# A minibinder for acyl-acyl carrier protein thioesterase ATL3

The target is the chloroplastic-like acyl-acyl carrier protein thioesterase ATL3 from fabids.

Target sequence: MTTPKCSPPRTFDLNTNPTIQPSPYRMDGFVDYEMKVRGYELDQYGVVNNAVYSYYCYYAEHEWLNSIGVSLDVITSDGESLALSEMSLKFLSSLRSGDRFVLKMRFLDISKARIYLEHKIFKLPNMEAILEAQVTGVWLSKNLRPMRIPQKYLSKFAQFIHDHNQSNRSTVGIKDDDKDGANIQHE

Starting binder sequence: PTSSVTVRASRDGDDDDDDDADLDFENIIITIEVDFEGVPEEERAAILANMAEAAEAMADLLRAPFR

Here is the predicted structure of the unmutated complex.
Amino acid sequence: MTTPKCSPPRTFDLNTNPTIQPSPYRMDGFVDYEMKVRGYELDQYGVVNNAVYSYYCYYAEHEWLNSIGVSLDVITSDGESLALSEMSLKFLSSLRSGDRFVLKMRFLDISKARIYLEHKIFKLPNMEAILEAQVTGVWLSKNLRPMRIPQKYLSKFAQFIHDHNQSNRSTVGIKDDDKDGANIQHE
Amino acid sequence: PTSSVTVRASRDGDDDDDDDADLDFENIIITIEVDFEGVPEEERAAILANMAEAAEAMADLLRAPFR
């Protein structure tokens, strides 16, 4: 007996019912968003306008942030904002009308003020590589200057740090020797 | 050899991961790197022009915080 009963999804007319969700602990760390080319996204030659790929990434970022509990509405209501500071797209091939594709995105890394994300787009069903992207988000204060990511959001990203030996960097368990200098005793 | 095009948009001042660095929301640096190997010379200018539209869309995304 399953009860996935949830409230209605947001009203993207895009079939926001993702089809098959990959396991969150997949070894590669990617989360998949299956999408379909819409007619107004095409240029006069019937292929997706190159400007559109950045919007595919942007929408996946919105969906991913919401899914992990980082609400853009809350950030804005706190007087802060999240913006892009860098975006790099590598164009490998083209999508056409009616193509289905999967956008795979992965959290790469986090710094004091920034998060780093990676996207890959593959055309279905053959998984032809279409695009690779790297994106940097930055938290901004009300004065639009970089600020430290608030602690309440840092914990949301921790669930995606699989490959970063975080404990190694963890001065967290630091210890400053609460044992006090034990050892100087020579000799 | 496969040709590919990379377009990068970044804010001026973001090459340093220092939180005190001033980001310049009015100055977006665009870099377009194209591997023209195997691309006829007469097609290269058109490829660059098509990528300029993509770069403008990316710059617009950088200028507006997420909403």

All structures here are computed models of target and binder, and all binding outcomes are predictions drawn from them rather than measurements.

## The first strand and the helix face

The first design introduces V5L/L61E into the starting binder, which serves as the template. Binder Val5 makes a backbone hydrogen bond with target Phe91, while binder Leu61 rests against target Ser54, Tyr55, Tyr58 and Met87. Predicted affinity falls sharply. The binder sits differently, with Leu5 holding no lasting contact and Glu61 hydrogen-bonding to target Tyr55. A carboxylate is probably a poor replacement for leucine on this largely nonpolar patch.

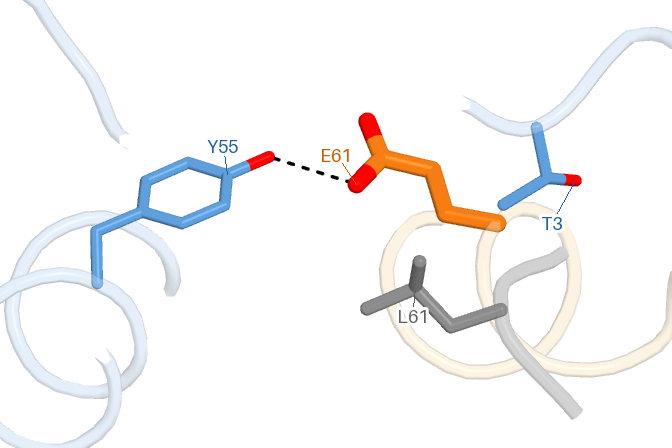
L61E beside target Thr3 and Tyr55, with the old side chain in gray, the new one in orange and target residues in blue. Dashes in these pictures mark polar contacts in a single prediction; the text counts only contacts that most of the models share.

A9I/L61V changes the same leucine together with binder Ala9, whose backbone pairs with target Met87. The modelled interface deteriorates greatly. The binder shifts, and neither new residue keeps a regular contact. Valine is nonpolar but may be too short to reach the patch that leucine covers.

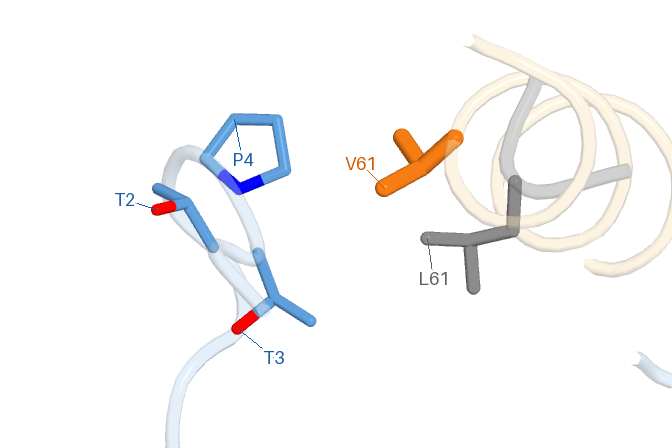
L61V with target Thr2, Thr3 and Pro4.

In R8E/D18N, binder Arg8 starts out against target Glu86 and Ser88, forming a salt bridge with the glutamate, and binder Asp18 just grazes target Arg114. Predicted affinity decreases steeply, and the model finds no reliable placement for the binder. Glu8 would face a like charge at target Glu86, a plausible source of repulsion.

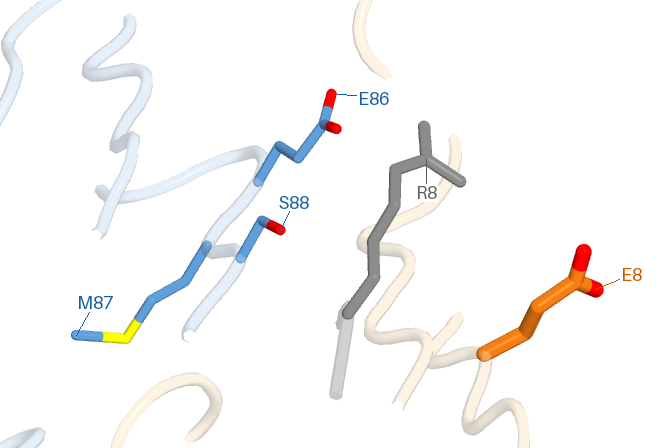
R8E with target Glu86, Met87 and Ser88.

A9P/N50S replaces binder Ala9, the backbone partner of target Met87, and binder Asn50, a helix residue with no lasting contact. Predicted affinity rises sharply, and this design becomes the template. Binder Pro9 lies against target Ser85, and binder Ser50 hydrogen-bonds to target Asn50.

The binder's strand also slides by two residues, so that its Ser3, Val5 and Val7 now pair with target Phe91, Leu89 and Met87, respectively. Proline lacks the amide hydrogen that alanine can donate, so it may disfavor the old register, the alignment of one strand against the other. The share owed to Ser50 cannot be separated.

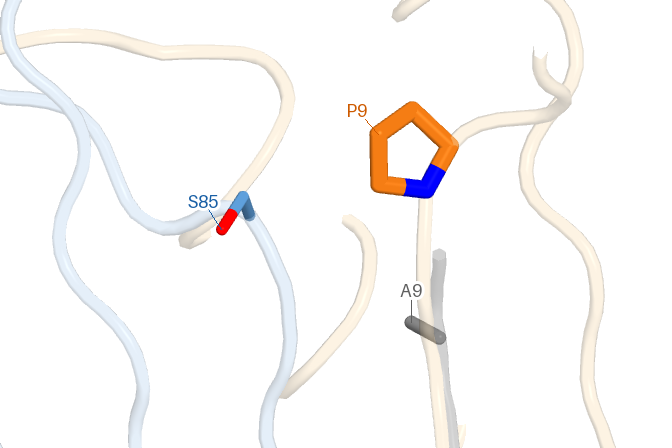
A9P next to target Ser85.

## The flanks of the strand and helix

D16M/F66M alters two binder loop residues, Asp16 and Phe66, neither of which contacts the target consistently in this template. The modelled interface deteriorates severely. No dependable binding arrangement emerges, and the contacts do not explain why.

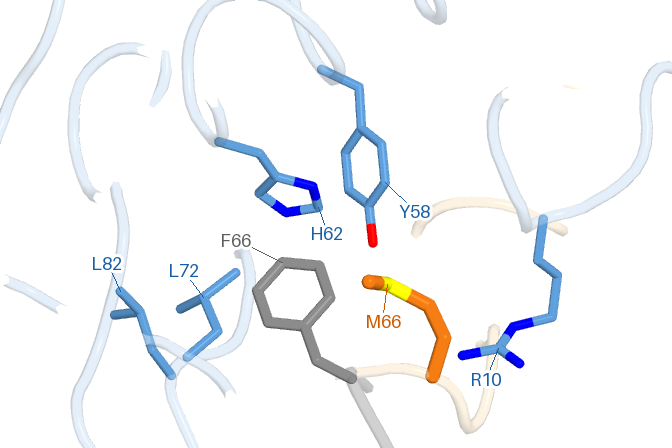
F66M among target Tyr58, His62, Leu72 and Leu82.

Next comes R8M/E53L. Binder Arg8 now lies against target Glu86 without a salt bridge, and binder Glu53 brushes target Asn49 and Ala51. Predicted affinity falls a long way, with the binder's position left uncertain. Methionine keeps much of arginine's length but not its charge, which may still be useful beside an acidic residue.

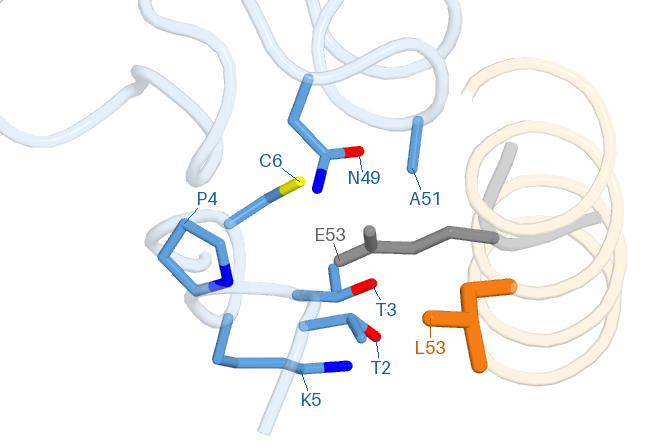
E53L near target Asn49, Ala51 and the segment from Thr2 to Cys6.

S3E/F66Y pairs a substitution at binder Ser3, backbone-bonded to target Phe91, with another at the loosely engaged binder Phe66. There is a large decrease in predicted affinity, and the complex cannot be modelled with confidence. Glutamate can make the same backbone bond as serine, so any cost at position 3 more likely comes from its size or charge.

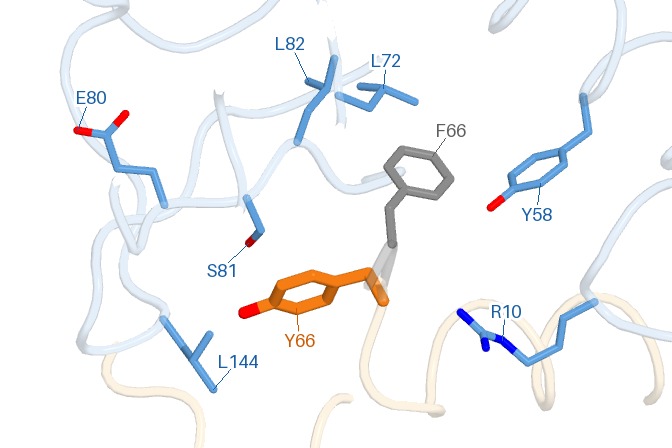
F66Y with target Tyr58, Leu72, Leu82 and Leu144.

L48H/A55L acts on the binder's helix, where Leu48 touches Ile184 near the target's C terminus and Ala55 has no regular partner. The modelled interface deteriorates markedly, leaving no well-defined placement. Histidine is a more polar neighbor for isoleucine, and the bulkier Leu55 could crowd the binder's own fold, but either explanation is tentative.

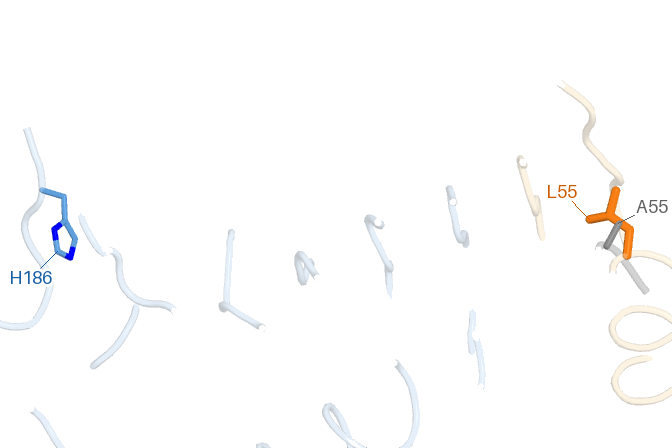
A55L beside target His186.

## The paired strands, the helix and the acidic loop

V5G/T6S trims two adjacent binder residues. Val5 pairs with the backbone of target Leu89 and leans on Phe91, while Thr6 contacts target Glu86 and Ser88 and hydrogen-bonds to the serine. Predicted affinity drops steeply, and the model no longer settles on a complex. Valine and threonine branch at the β-carbon and favor extended strands, so losing both may loosen the pairing as well as the side-chain packing.

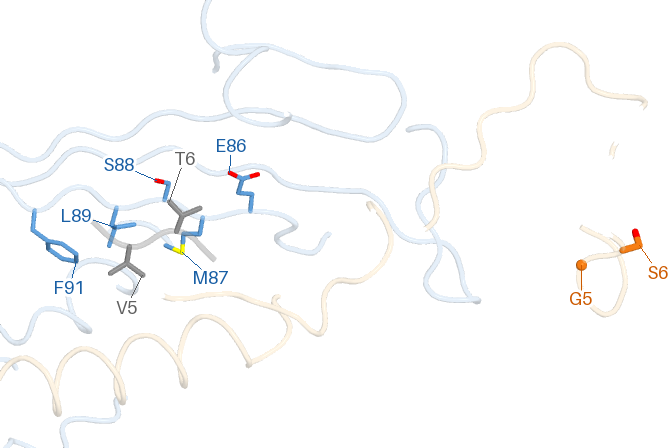
V5G/T6S opposite target Glu86, Met87, Ser88, Leu89 and Phe91.

With E53Y/E56L, the binder's helix exchanges Glu53, at the fringe of target Asn49 and Ala51, and Glu56, which has no persistent partner. Predicted affinity decreases greatly, and the binder cannot be placed reliably. Such sparse contacts do not account for the loss, although both replacements tried for Glu53 put a less polar side chain at the rim of the interface.

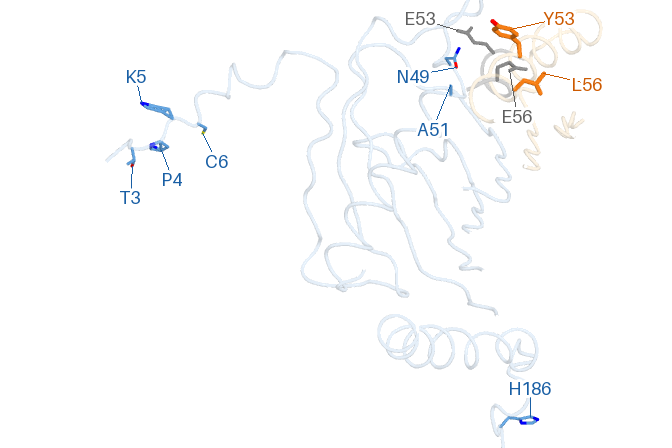
E53Y/E56L with target Asn49, Ala51, His186 and the segment from Thr3 to Cys6.

T6N/M58E changes binder Thr6, the hydrogen-bond partner of target Ser88, and binder Met58, which lies across target Met87, Ser88 and Leu89. The modelled interface deteriorates badly, and no trustworthy arrangement remains. Glu58 would press a charge against nonpolar side chains, probably at the cost of shedding water. Asparagine, like serine, also lacks threonine's β-branch.

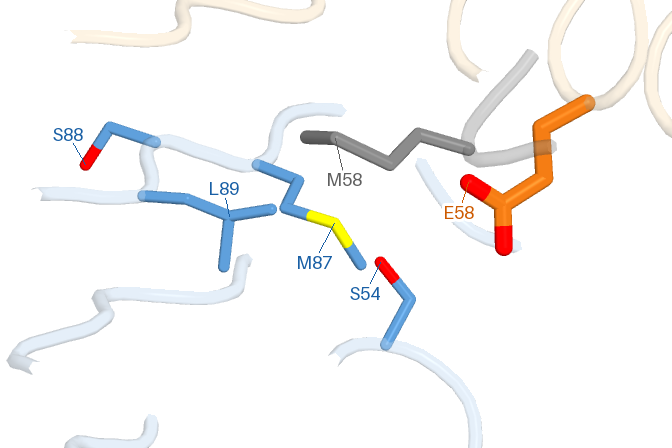
M58E with target Ser54, Met87, Ser88 and Leu89.

D17Y/D19V falls in the binder's acidic loop. Asp17 has no stable contact, whereas Asp19 hydrogen-bonds to target Ser111 and holds target Arg114 through a salt bridge and a backbone hydrogen bond. Predicted affinity falls heavily, with the binding mode unresolved. Valine cannot form the salt bridge, and the loop probably becomes a poorer match for this basic part of the target.

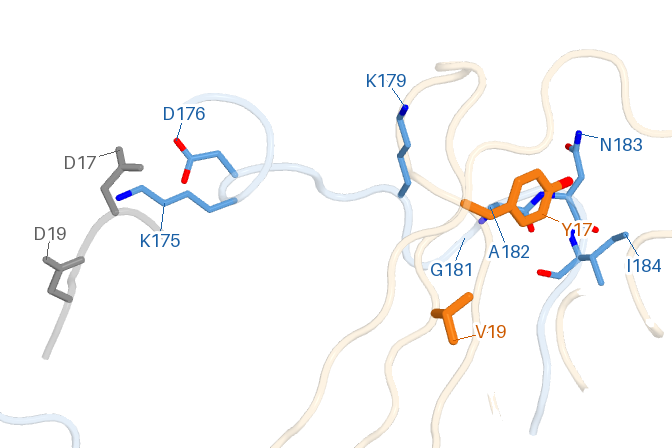
D17Y/D19V with target Lys175, Asp176, Lys179 and Ile184.

I32V/E56S shortens Ile32 in the binder's second strand and Glu56 in its helix, both without sustained target contacts. A large fall in predicted affinity follows, and the model gives no firm placement. The contacts offer no explanation, though an effect on the binder's own fold is possible.

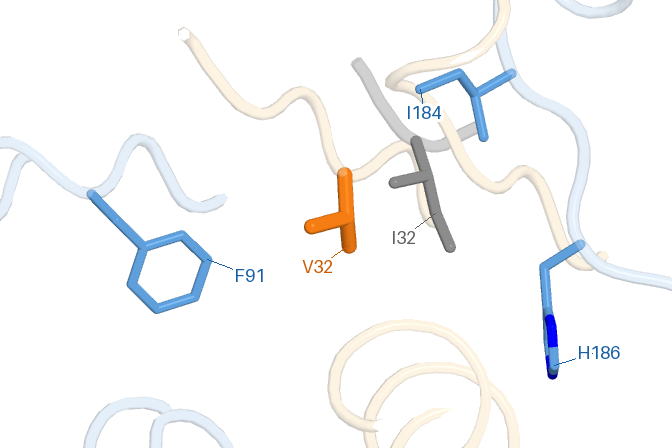
I32V with target Phe91, Ile184 and His186.

R8M/A57I again removes the binder arginine beside target Glu86, this time along with binder Ala57, which sits against target Ala51 and Tyr55. Predicted affinity decreases sharply, and the complex is poorly defined. Isoleucine may be too bulky where the helices meet, but R8M also accompanied an earlier loss, so the cause is ambiguous.

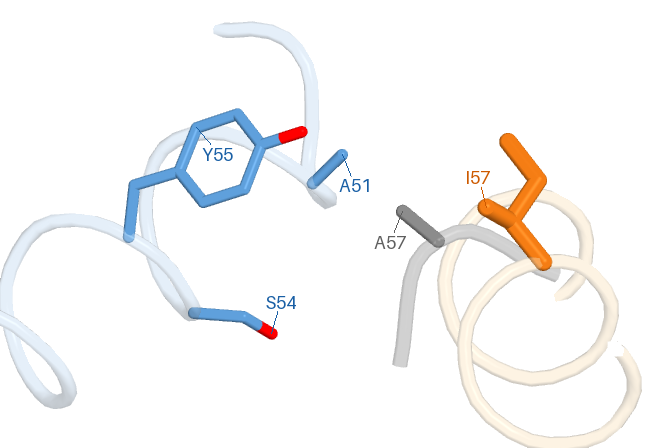
A57I facing target Ala51, Ser54 and Tyr55.

## Around target Phe91 and Tyr55

S3A/M51Y changes two binder residues that meet target Phe91, Ser3 through its backbone and Met51 through its side chain. The modelled interface improves, and the design takes over as the template. Binder Ala3 preserves the backbone bond, while binder Tyr51 touches both Phe91 and Asn50 of the target. Binder Ser4 and Phe25 let go of target Lys90 and Leu140, respectively. The broad tyrosine ring plausibly covers this site better than methionine, although Ala3 may contribute too.

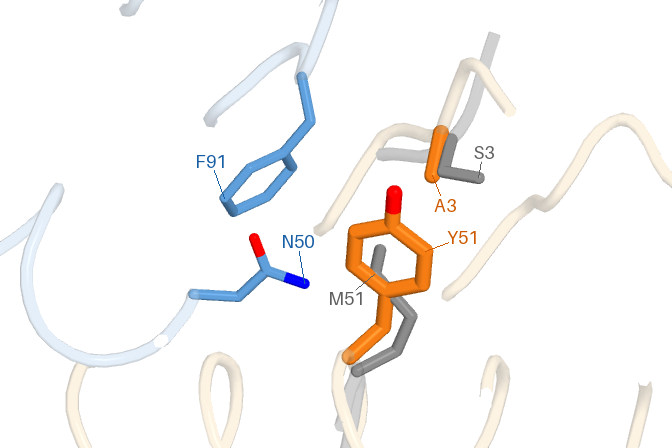
S3A/M51Y with target Asn50 and Phe91.

V7L/L61Y replaces binder Val7, backbone-paired with target Met87, and binder Leu61, still seated against target Ser54, Tyr55, Tyr58 and Met87. Predicted affinity falls. Leu7 keeps the pairing, while Tyr61 retains both target tyrosines but trades Ser54 and Met87 for Leu84. Farther along the helix, the hydrogen bond from binder Ser50 to target Asn50 disappears. The larger ring seems to reseat the helix, suggesting that leucine's size matters as well as its nonpolar character.

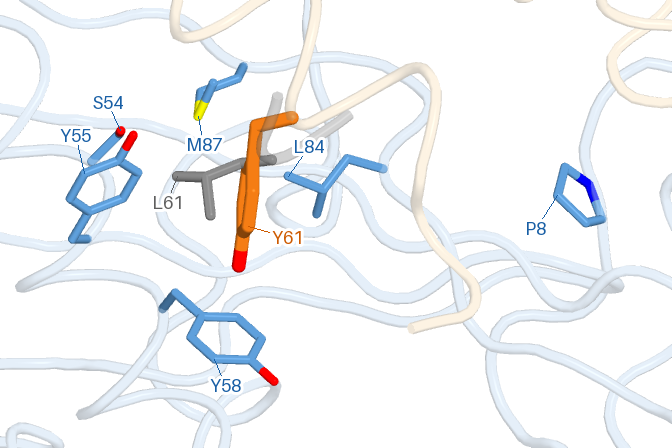
L61Y among target Ser54, Tyr55, Tyr58, Leu84 and Met87.

Y51R/A54R substitutes binder Tyr51, which covers target Asn50 and Phe91, and binder Ala54, which also meets target Asn50. The modelled interface deteriorates greatly. Arg54 still touches target Asn50 and gains a salt bridge to target Asp43, but Arg51 only skims the tyrosine's former partners. The binder shifts, and its Ser50 loses the hydrogen bond to the target. The new charge pair apparently does not make up for the lost packing.

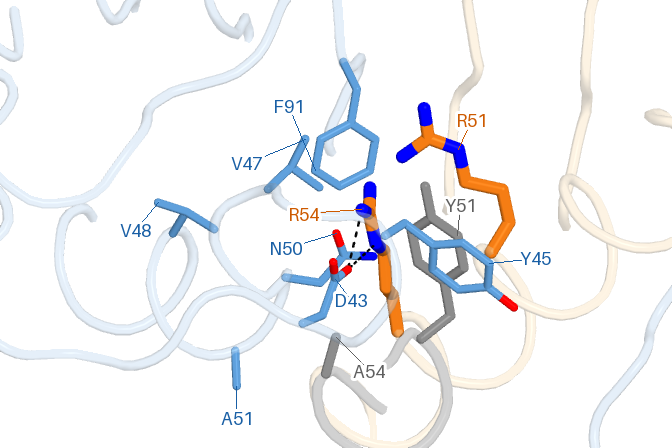
Y51R/A54R with target Asp43, Asn50, Ala51 and Phe91.

A3Q/V5L lengthens binder Ala3, which pairs with target Phe91, and binder Val5, which pairs with target Leu89 and rests on Phe91. Predicted affinity decreases steeply, and the binder has no convincing placement. Both Gln3 and Leu5 echo earlier losses, with Glu3 and with Leu5 itself, hinting that this end of the strand prefers compact side chains.

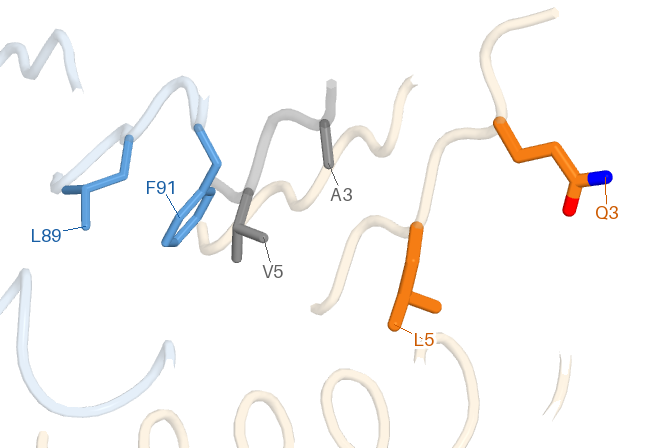
A3Q/V5L beside target Leu89 and Phe91.

## The interface as a whole

The best design carries S3A/A9P/N50S/M51Y. Its predicted affinity is far higher than that of the starting binder, and its interface is modelled with confidence.

Final binder sequence: PTASVTVRPSRDGDDDDDDDADLDFENIIITIEVDFEGVPEEERAAILASYAEAAEAMADLLRAPFR

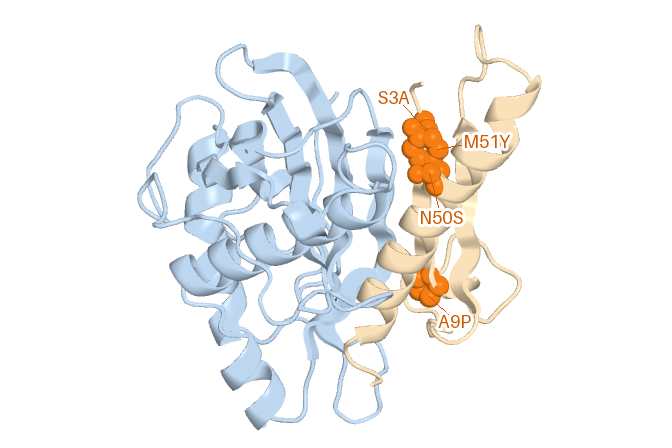
The whole final complex, with the target in pale blue, the binder in pale orange and the side chains that differ from the start as orange spheres.

Since all substitutions came in pairs, the preferences at single positions are inferences. The predictions favor a binder strand that pairs with the target's edge from Met87 to Phe91, using a small residue at position 3 and β-branched Val5, Thr6 and Val7. Binder Arg8 stays beside target Glu86, and Pro9 ends the pairing at target Ser85.

On the binder's helix, they favor Ser50 as a hydrogen-bond partner for target Asn50, aromatic Tyr51 over target Phe91, and alanines at 54 and 57, close to the target's helix. Nonpolar Met58 covers target Met87 and Leu89, while Leu61 fits against target Ser54, Tyr55, Tyr58 and Met87. In the binder's loop, Asp19, Asp20 and Asp22 meet target Arg114, Lys112 and Arg145, respectively, and Phe66 at the binder's end rests on target Leu140 and Leu144.

The predictions argue against acidic residues at binder positions 8, 58 and 61, arginines at 51 and 54, longer side chains at 3 and 5, and a smaller or larger replacement for Leu61. They also favor keeping the acidic residues of the loop and helix rim, since even positions with little target contact changed only in designs with much lower predicted affinity, apart from position 50.